Residue replacements in a minibinder against a SUKH-4 immunity protein

The target was a SUKH-4 immunity protein from a Microbacteriaceae toxin-antitoxin system: MSVNSLELTARTMLFTRPIAGLDDFVEHPDDALVDVVEQPERAAAVWRERRAALPGWSDGALLLGYNARPLIDLTMWDAVWPLWSYLITVVEEYLDNGRGECSFPHQAVDVALFDRGGETFILIGDRQLDVHRDSFIDQLLAAAHDFFEWVAECTDDDPSEELTQIADLQQRRSAE

The starting design was a 63-residue minibinder: MRRLDYEERRVLRALEKVFQREFRERYGMPPNQASEADYLEFRREFAERYGEELAERYFRRLR

The two are predicted to dock like this:
């Protein structure tokens, strides 16, 4: 076990059908979501079908956790493309200024990454965790990279702006 | 090479807050909980109210 290995977990899932509210999840949770890593071709088919009907669609759930503590859960569903893009930008602003902030694309859930008293914190909604700065940032960027690589490889859409932003941030991190 | 500069981000973030606030005032819920029909209707009304060019720049941020 690595002394510096603190685990961030991330799963990006897309809705397989329109979801009207939390009760819809509770009644039929197993068939409402498809994980882009576990079923990349099925997720791509859903993505293509939905975006043909609604340009810019990416509705789903990002499940994010750190050291087995949840940061984003199923109740916080949103458009996963802008949500990932916003999180990348939070990291960028944090590296530039010592603090990055955003809100979720379609709900008033605030996000902040910041330093206080020599420690680094992530705030999402009403959840605040101290994190190992380097471990958290590097793993978050890697997870974002995996999502946008799936977009590039399996869909007709072009995430080159996000992939370039991630690569630049990863290079900045390695140079620190 | 960067997608948006600081001033562009500020404008789009402000517009996002307006979008979410006005959506909640109209439908009593945040946009992520709405039907697709209501969401699309509101996007059309939003573009009419604030101008199609500005609204389209915001909507493109949602990809």
């Amino acid at each position: 076990m690595s002394v510096n290995s603190l685990e961030l977990t991330a799963r990006t899932m897309l809705f397989t059908r329109p979801i009207a509210g939390l009760d819809d999840f509770v009644e039929h949770p197993d068939d409402a979501l498809v994980d882009v890593v576990e079923q990349p071709e099925r997720a791509a088919a859903v993505w293509r079908e939905r975006r043909a009907a609604l340009p810019g669609w990416s509705d789903g759930a990002l499940l994010l956790g750190y050291n087995a503590r949840p940061l984003i859960d199923l109740t916080m569903w949103d458009a996963v493309w802008p949500l990932w893009s916003y999180l990348i930008t939070v990291v960028e602003e944090y590296l530039d200024n010592g603090r990055g902030e955003c809100s979720f694309p379609h709900q008033a859930v605030d996000v902040a990454l910041f330093d206080r008293g020599g420690e680094t914190f992530i705030l999402i909604g009403d959840r605040q965790l101290d994190v190992h700065r380097d471990s958290f940032i590097d793993q978050l960027l890697a997870a974002a990279h995996d999502f946008f690589e799936w977009v590039a490889e399996c869909t007709d859409d072009d995430p080159s702006e996000e992939l370039t932003q991630i690569a630049d941030l990863q290079q900045r991190r390695s140079a620190e | 090479m960067r997608r948006l500069d600081y001033e562009e981000r500020r404008v789009l973030r402000a517009l996002e807050k307006v979008f979410q606030r006005e959506f909640r005032e109209r439908y009593g819920m945040p946009p992520n909980q709405a039907s697709e029909a209501d969401y699309l209707e509101f996007r059309r009304e939003f573009a009419e109210r604030y101008g199609e060019e500005l609204a389209e720049r915001y909507f493109r941020r949602l990809r």

The site centred on the target's loop from Phe104 to Ala108, which met binder Gln20, Pro30, Pro31, Asn32, Tyr39 and Leu62. Nearby, a target helix presented Tyr86, Thr89 and the acidic Glu92 and Glu93 to the binder's first helix, while both ends of the binder approached target Glu161. All structures and binding effects here were computed, not measured.

Each mutant was compared with the parent sequence, the best design up to that point. Replacements always refer to the binder.

Leu15Ile with Asn32His ranked far worse. Position 15 had no steady target contact either way. Binder Asn32 had hydrogen-bonded to target Trp77 and the His106 backbone while resting against both and Gln107. Histidine kept a bond to the Trp77 backbone but lost the other bonds and the Gln107 contact, and binder Glu16 left target Tyr86 and Pro105. The ring may have fitted poorly where a compact amide had sat.

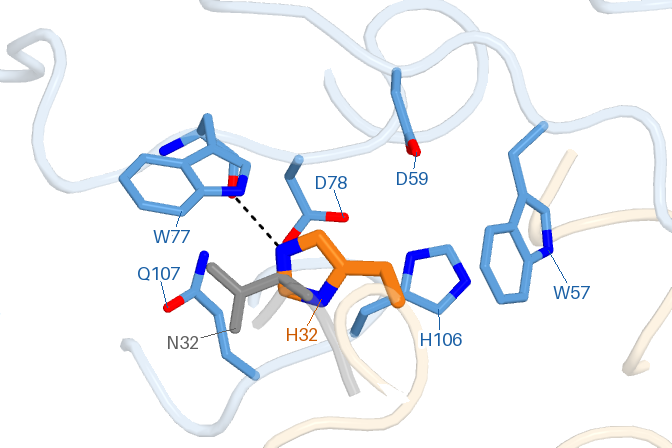
Asn32His near target Trp77, His106 and Gln107, with the old side chain gray, the new one orange and target residues blue. Here and below, any dashes link polar atoms that lie close in one sampled model; the discussion ignores those that don't recur across predictions.

With Pro31Ile and Arg61Gln, predicted affinity was much lower. Binder Pro31 had lain against target His106, and Arg61, in the third helix, had hydrogen-bonded to target Tyr86. The mutant could not be placed reliably, so a loosened loop and a shorter reach to Tyr86 remained only possible explanations.

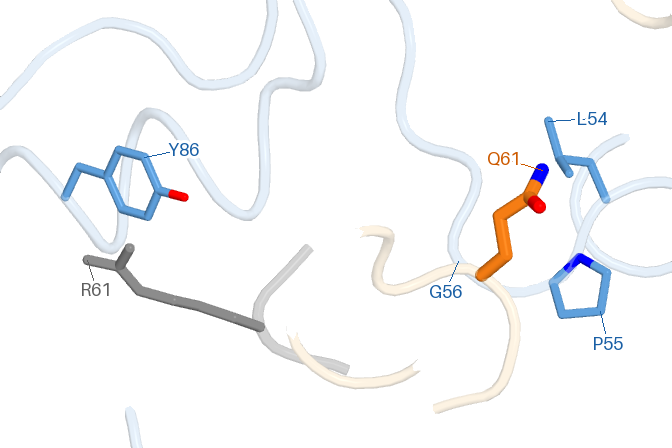
Arg61Gln overlaid on the parent's pose, near target Leu54, Pro55, Gly56 and Tyr86.

Glu36Ala plus Leu62Phe was predicted to be damaging. Position 36 only grazed the target before and after. Phe62 kept leucine's contacts with target Pro82 and His106 and added Ala79 and Pro105, but binder Pro30 left target Gln107, and hydrogen bonds to the target's His106 and Asp158 backbones disappeared. The bulkier side chain may have nudged the binder out of register.

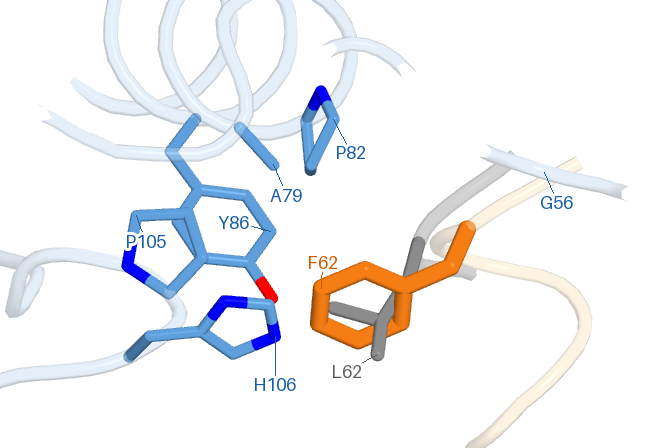
Leu62Phe among target Ala79, Pro82, Pro105 and His106.

Computed binding went down sharply with Leu40Val and Leu62Asn. Valine preserved the second helix's contact with target Leu54, whereas polar Asn62 scarcely reached target Pro82 and His106. Neighbouring binder Arg63 lost its bonds to target Arg51, Asp158 and Glu161. Leucine's nonpolar packing had plausibly steadied this end of the binder.

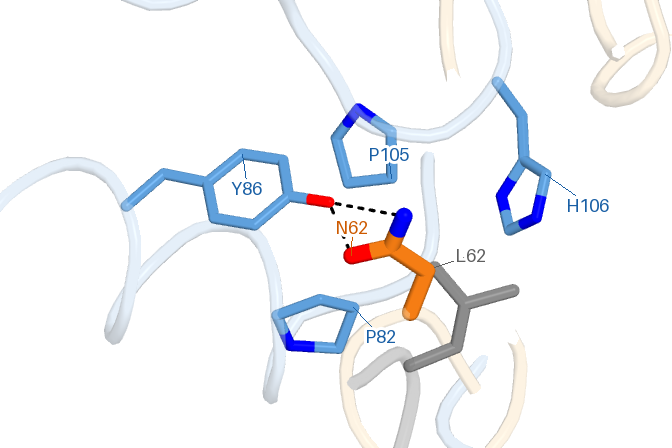
Leu62Asn beside target Pro82, Tyr86, Pro105 and His106.

The mutant carrying Gln20Thr and Pro31Asn was far inferior by the score and had no dependable binding arrangement. From the first helix, Gln20 had hydrogen-bonded to the backbone of target Phe104, Pro105 and Ala108. Threonine was probably too short to do this, although losing the proline against target His106 could also have mattered.

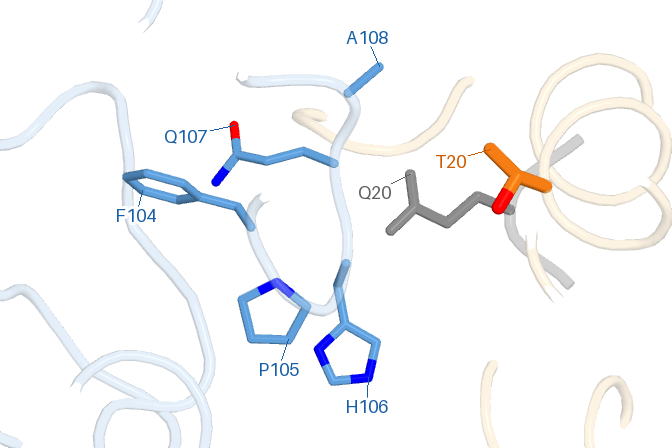
Gln20Thr overlaid on the parent's pose, beside target Phe104 through Ala108.

Arg3Tyr with Arg13Val ranked far worse, and its position on the target was uncertain. Near the binder's N-terminus, Arg3 had touched target Glu161, while Arg13 in the first helix had formed a salt bridge with target Glu93. Removing positive charge opposite an acidic surface may have hurt, as may valine's poor fit to a helix.

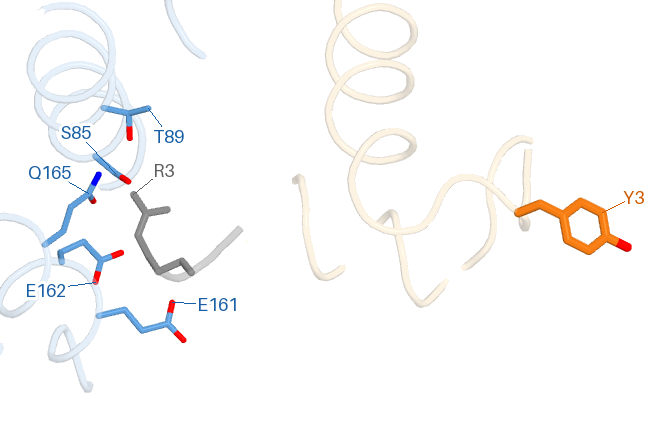
Arg3Tyr overlaid on the parent's pose, near target Glu161, Glu162 and Gln165.

For Arg9Asn with Pro31His, predicted affinity was much lower, and no trustworthy complex emerged. Binder Arg9 had lain across target Thr89 and paired with Glu92 and Glu93, which a short, neutral asparagine could hardly reproduce. The binder's loop also lost its rigid proline, so the causes could not be separated.

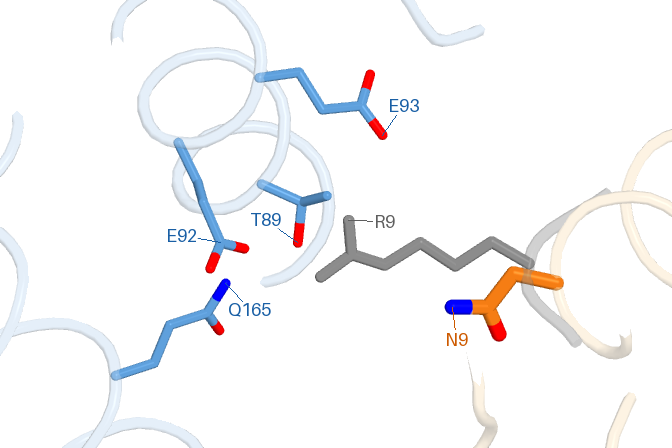
Arg9Asn overlaid on the parent's pose, near target Thr89, Glu92 and Glu93.

Arg10Glu with Pro30Trp ranked better and became the parent sequence. Position 10, in the first helix, made no lasting target contact in either form. In the loop, Pro30 had touched only target Gln107, whereas tryptophan covered Ala108 as well. The broad ring plausibly buried more surface, though neither replacement was tested alone.

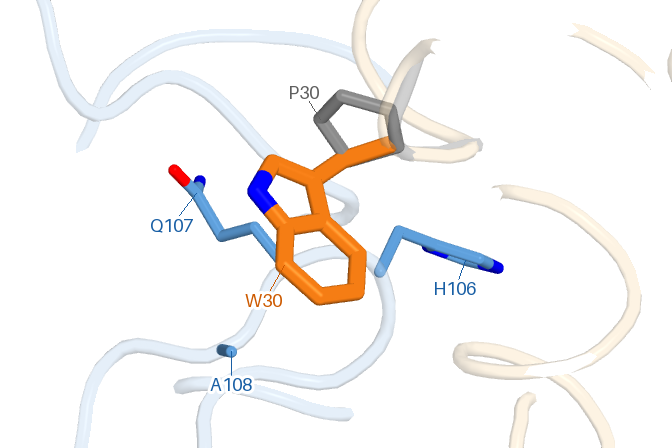
Pro30Trp beside target His106, Gln107 and Ala108.

Arg3His and Arg63Gln were predicted to be tolerated, leaving the parent sequence in place. In that parent, Arg3 had formed salt bridges with target Glu92 and Asp168, and histidine lost them. The terminal Arg63 had engaged target Arg51, Trp81, Asp158, Glu161 and Glu162, while glutamine merely leaned on Gly56. Such exposed contacts at the chain ends may have been worth little, since water competes for charged groups.

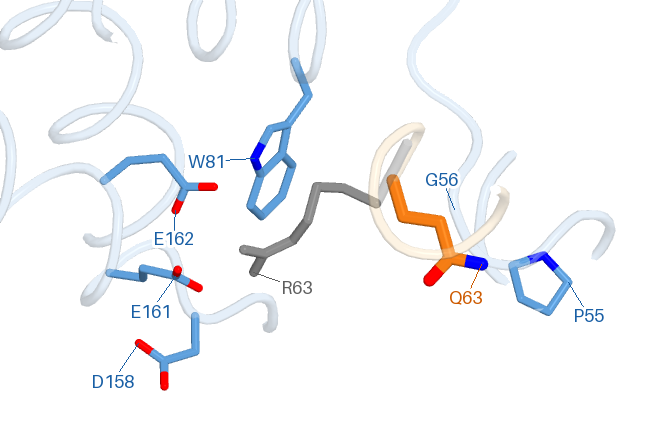
Arg63Gln near target Gly56, Trp81, Asp158, Glu161 and Glu162.

Asn32His combined with Leu40Gln sent computed binding steeply down. The binder shifted, and neither new residue held a steady contact. Position 32 lost its hold on target Trp77, His106 and Gln107, and position 40 left target Leu54. This again suggested a poor fit for histidine, though making a nonpolar contact polar could have contributed.

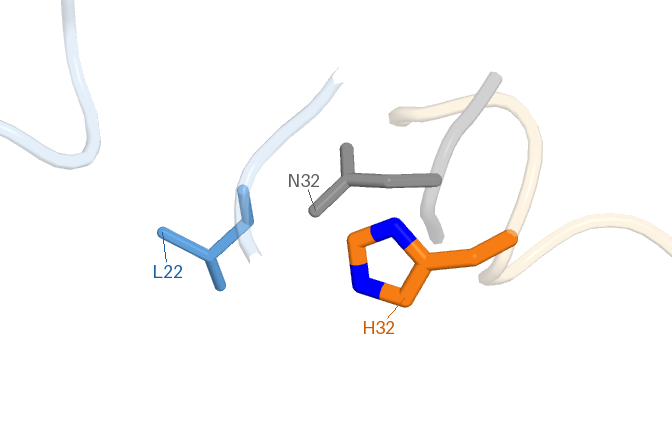
Asn32His with the parent overlaid on the new pose, near target Leu22.

Arg13Asn with Arg63Glu ranked about the same and was not kept. Asn13 gave up the salt bridge to target Glu93 and a hydrogen bond to the Glu101 backbone, and Glu63 touched only target Gly56. Apparently neither arginine was essential in this parent, even when the terminal side chain's charge was reversed.

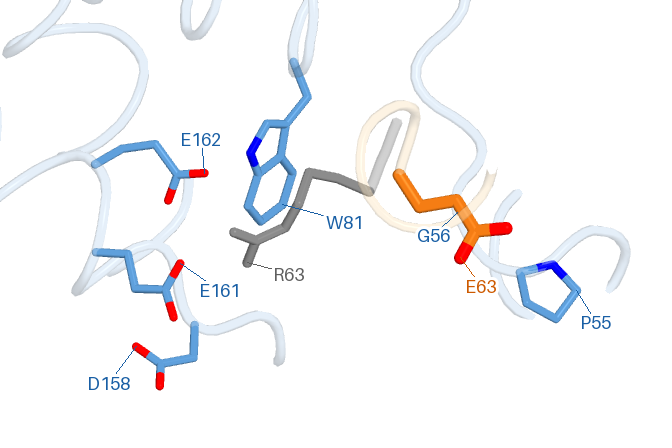
Arg63Glu near target Gly56, Asp158, Glu161 and Glu162.

Arg2Glu and Arg63Asn left predicted affinity essentially unchanged, so the parent sequence stayed. Binder Arg2 had only brushed target Glu161, and glutamate made no stable contact. Asn63 retained a backbone hydrogen bond to target Arg51 and contact with Trp81 but lost the salt bridges, further evidence that these added little.

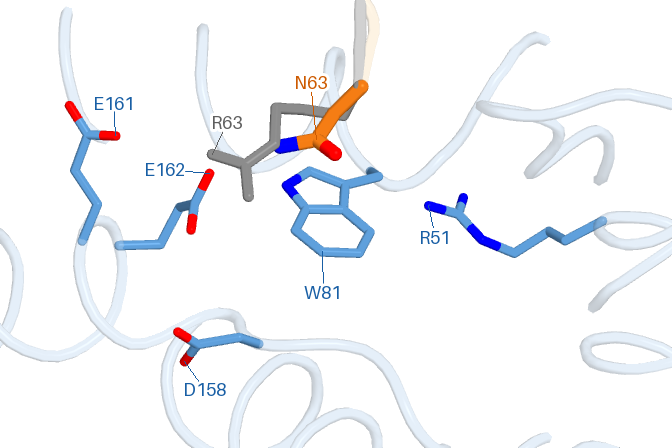
Arg63Asn near target Arg51, Trp81, Glu161 and Glu162.

Pairing Arg9Asn with Arg63Glu gave a mutant inferior by the score. Asn9 hydrogen-bonded to target Glu93 but lost arginine's salt bridges and its contact with Thr89, while Glu63 again rested on target Gly56. Because Arg63Glu had been tolerated with a different partner, the likelier cause was losing the long, positive side chain at position 9.

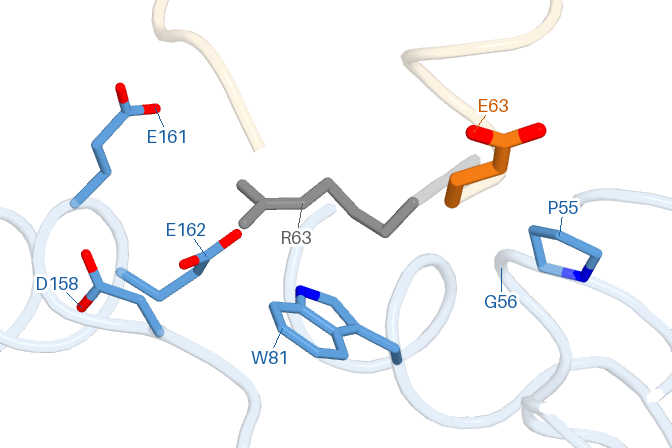
Arg63Glu beside target Pro55, Gly56, Trp81 and Asp158.

Asn32Lys with Leu62Phe was predicted to be severely damaging. Lysine stayed against target Trp77, His106 and Gln107, but traded the Trp77 hydrogen bonds for bonds to Thr75 and Gln107. The binder moved, and Phe62 lay on target Leu54 and Trp57 instead of Pro82 and His106. The larger side chains seemed to find new partners at the expense of the original fit.

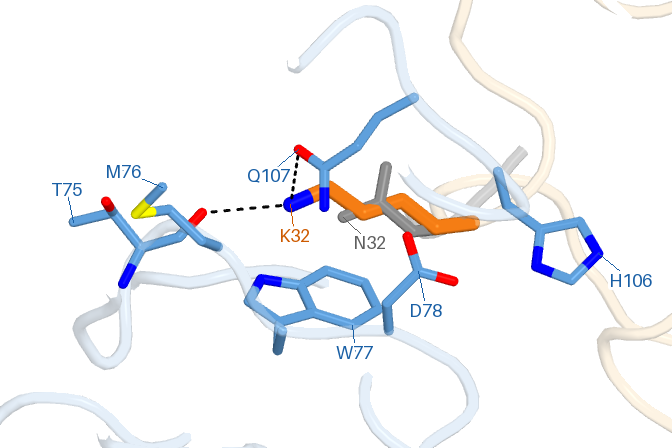
Asn32Lys among target Thr75, Trp77, His106 and Gln107.

With Arg13Lys and Gln33Ala, computed binding went up, and both were carried into the parent sequence. Lysine kept arginine's salt bridge to target Glu93 and its bond to the Glu101 backbone. Loop position 33 remained at the fringe of target Trp77, and binder Glu10 now sat near the like-charged target Glu93. These contacts did not explain the gain.

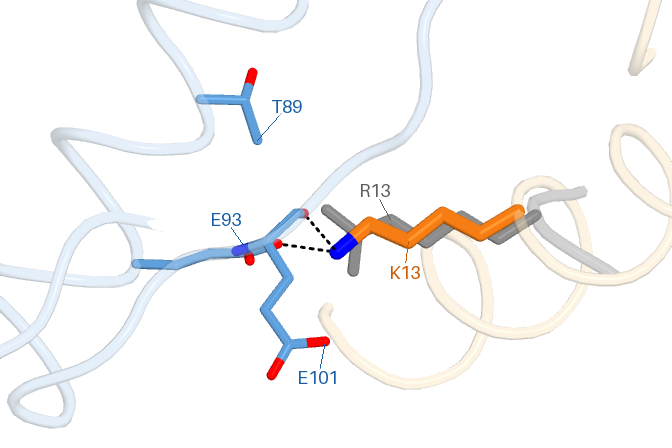
Arg13Lys beside target Thr89, Glu93 and Glu101.

Arg2Ala plus Arg44Glu ranked level with the parent sequence and was set aside. Neither the N-terminal position nor position 44, in the second helix, engaged the target steadily before or after, consistent with their charges mattering little.

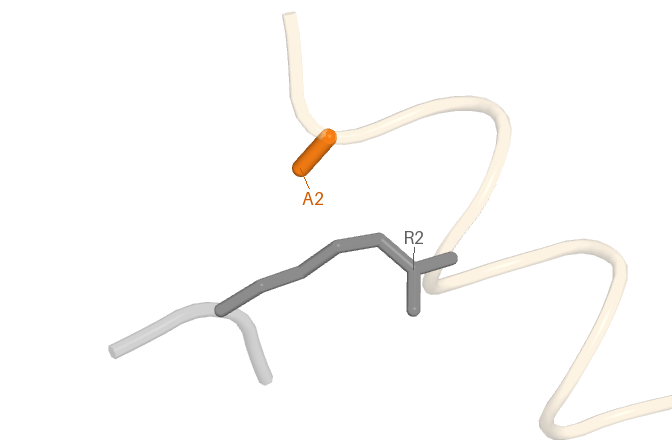
Arg2Ala with the parent overlaid on the new pose and no target residue close enough to draw.

When Arg2Ala was joined by Leu12His, predicted affinity was much lower. Binder Leu12, in the first helix, had made no steady target contact. In a shifted complex, histidine hydrogen-bonded to target Tyr86, which binder Arg61 no longer touched. Ala2 met target Gln165, and binder Leu40 left target Leu54. The earlier tolerance of Arg2Ala pointed to Leu12His, perhaps because leucine had supported the binder's own fold.

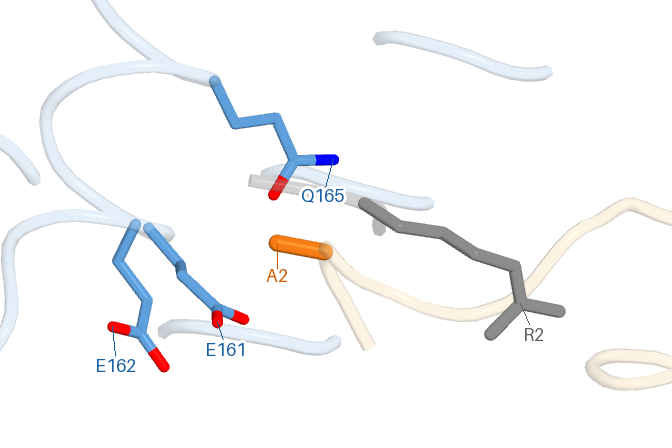
Arg2Ala with the parent overlaid on the new pose, near target Glu161, Glu162 and Gln165.

Arg3Gly with Tyr6Pro was predicted to be tolerated but was not adopted. Glycine lost arginine's contact with target Gln165 and its salt bridge to Asp168, while position 6 had no persistent contact either way. Proline was probably accommodated because it lay near the start of the helix, where its missing backbone hydrogen costs little.

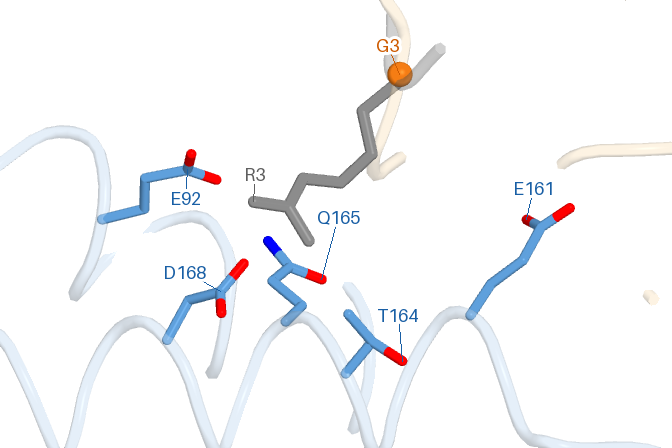
Arg3Gly near target Glu92, Gln165 and Asp168.

The best design overall carried Arg10Glu, Arg13Lys, Pro30Trp and Gln33Ala, ranked better than the start, and had a confidently predicted interface: MRRLDYEEREVLKALEKVFQREFRERYGMWPNAASEADYLEFRREFAERYGEELAERYFRRLR

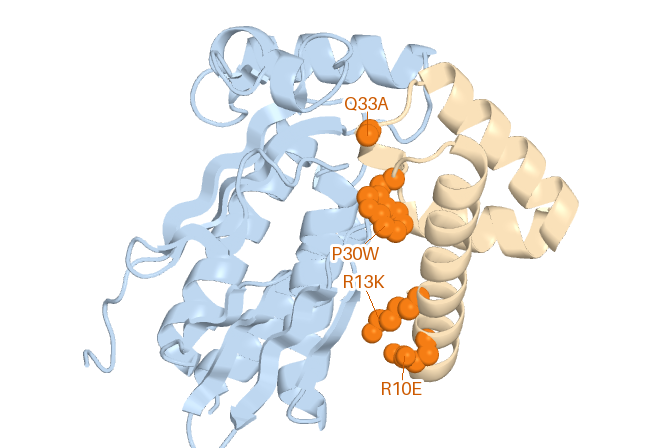
The final complex, with the target pale blue, the binder pale orange and side chains that differ from the start as orange spheres.

The predictions favored a binder fitted closely around the target's Phe104 to Ala108 loop. That meant a long amide at binder position 20 to reach the target backbone, proline at 31 against target His106, and a compact asparagine at 32 linking target Trp77 and His106. Tryptophan at 30, covering target Gln107 and Ala108, came with an improvement, as did lysine at 13. Around this centre, the favored designs kept leucines at 40 and 62 against target Leu54 and Pro82, and arginine at 9 opposite the acidic helix. Binder Glu16 and Arg61 hydrogen-bonded to target Tyr86, and binder Tyr39 to target His106, although positions 16 and 39 were never varied.

Because replacements came in pairs, these preferences remained inferences. The predictions argued against enlarging binder Asn32, replacing Pro31, shortening Gln20 or Arg9, making Leu62 polar or aromatic, and putting histidine in place of Leu12. They were far more forgiving at the binder's ends, where salt bridges could be lost with little change in computed binding.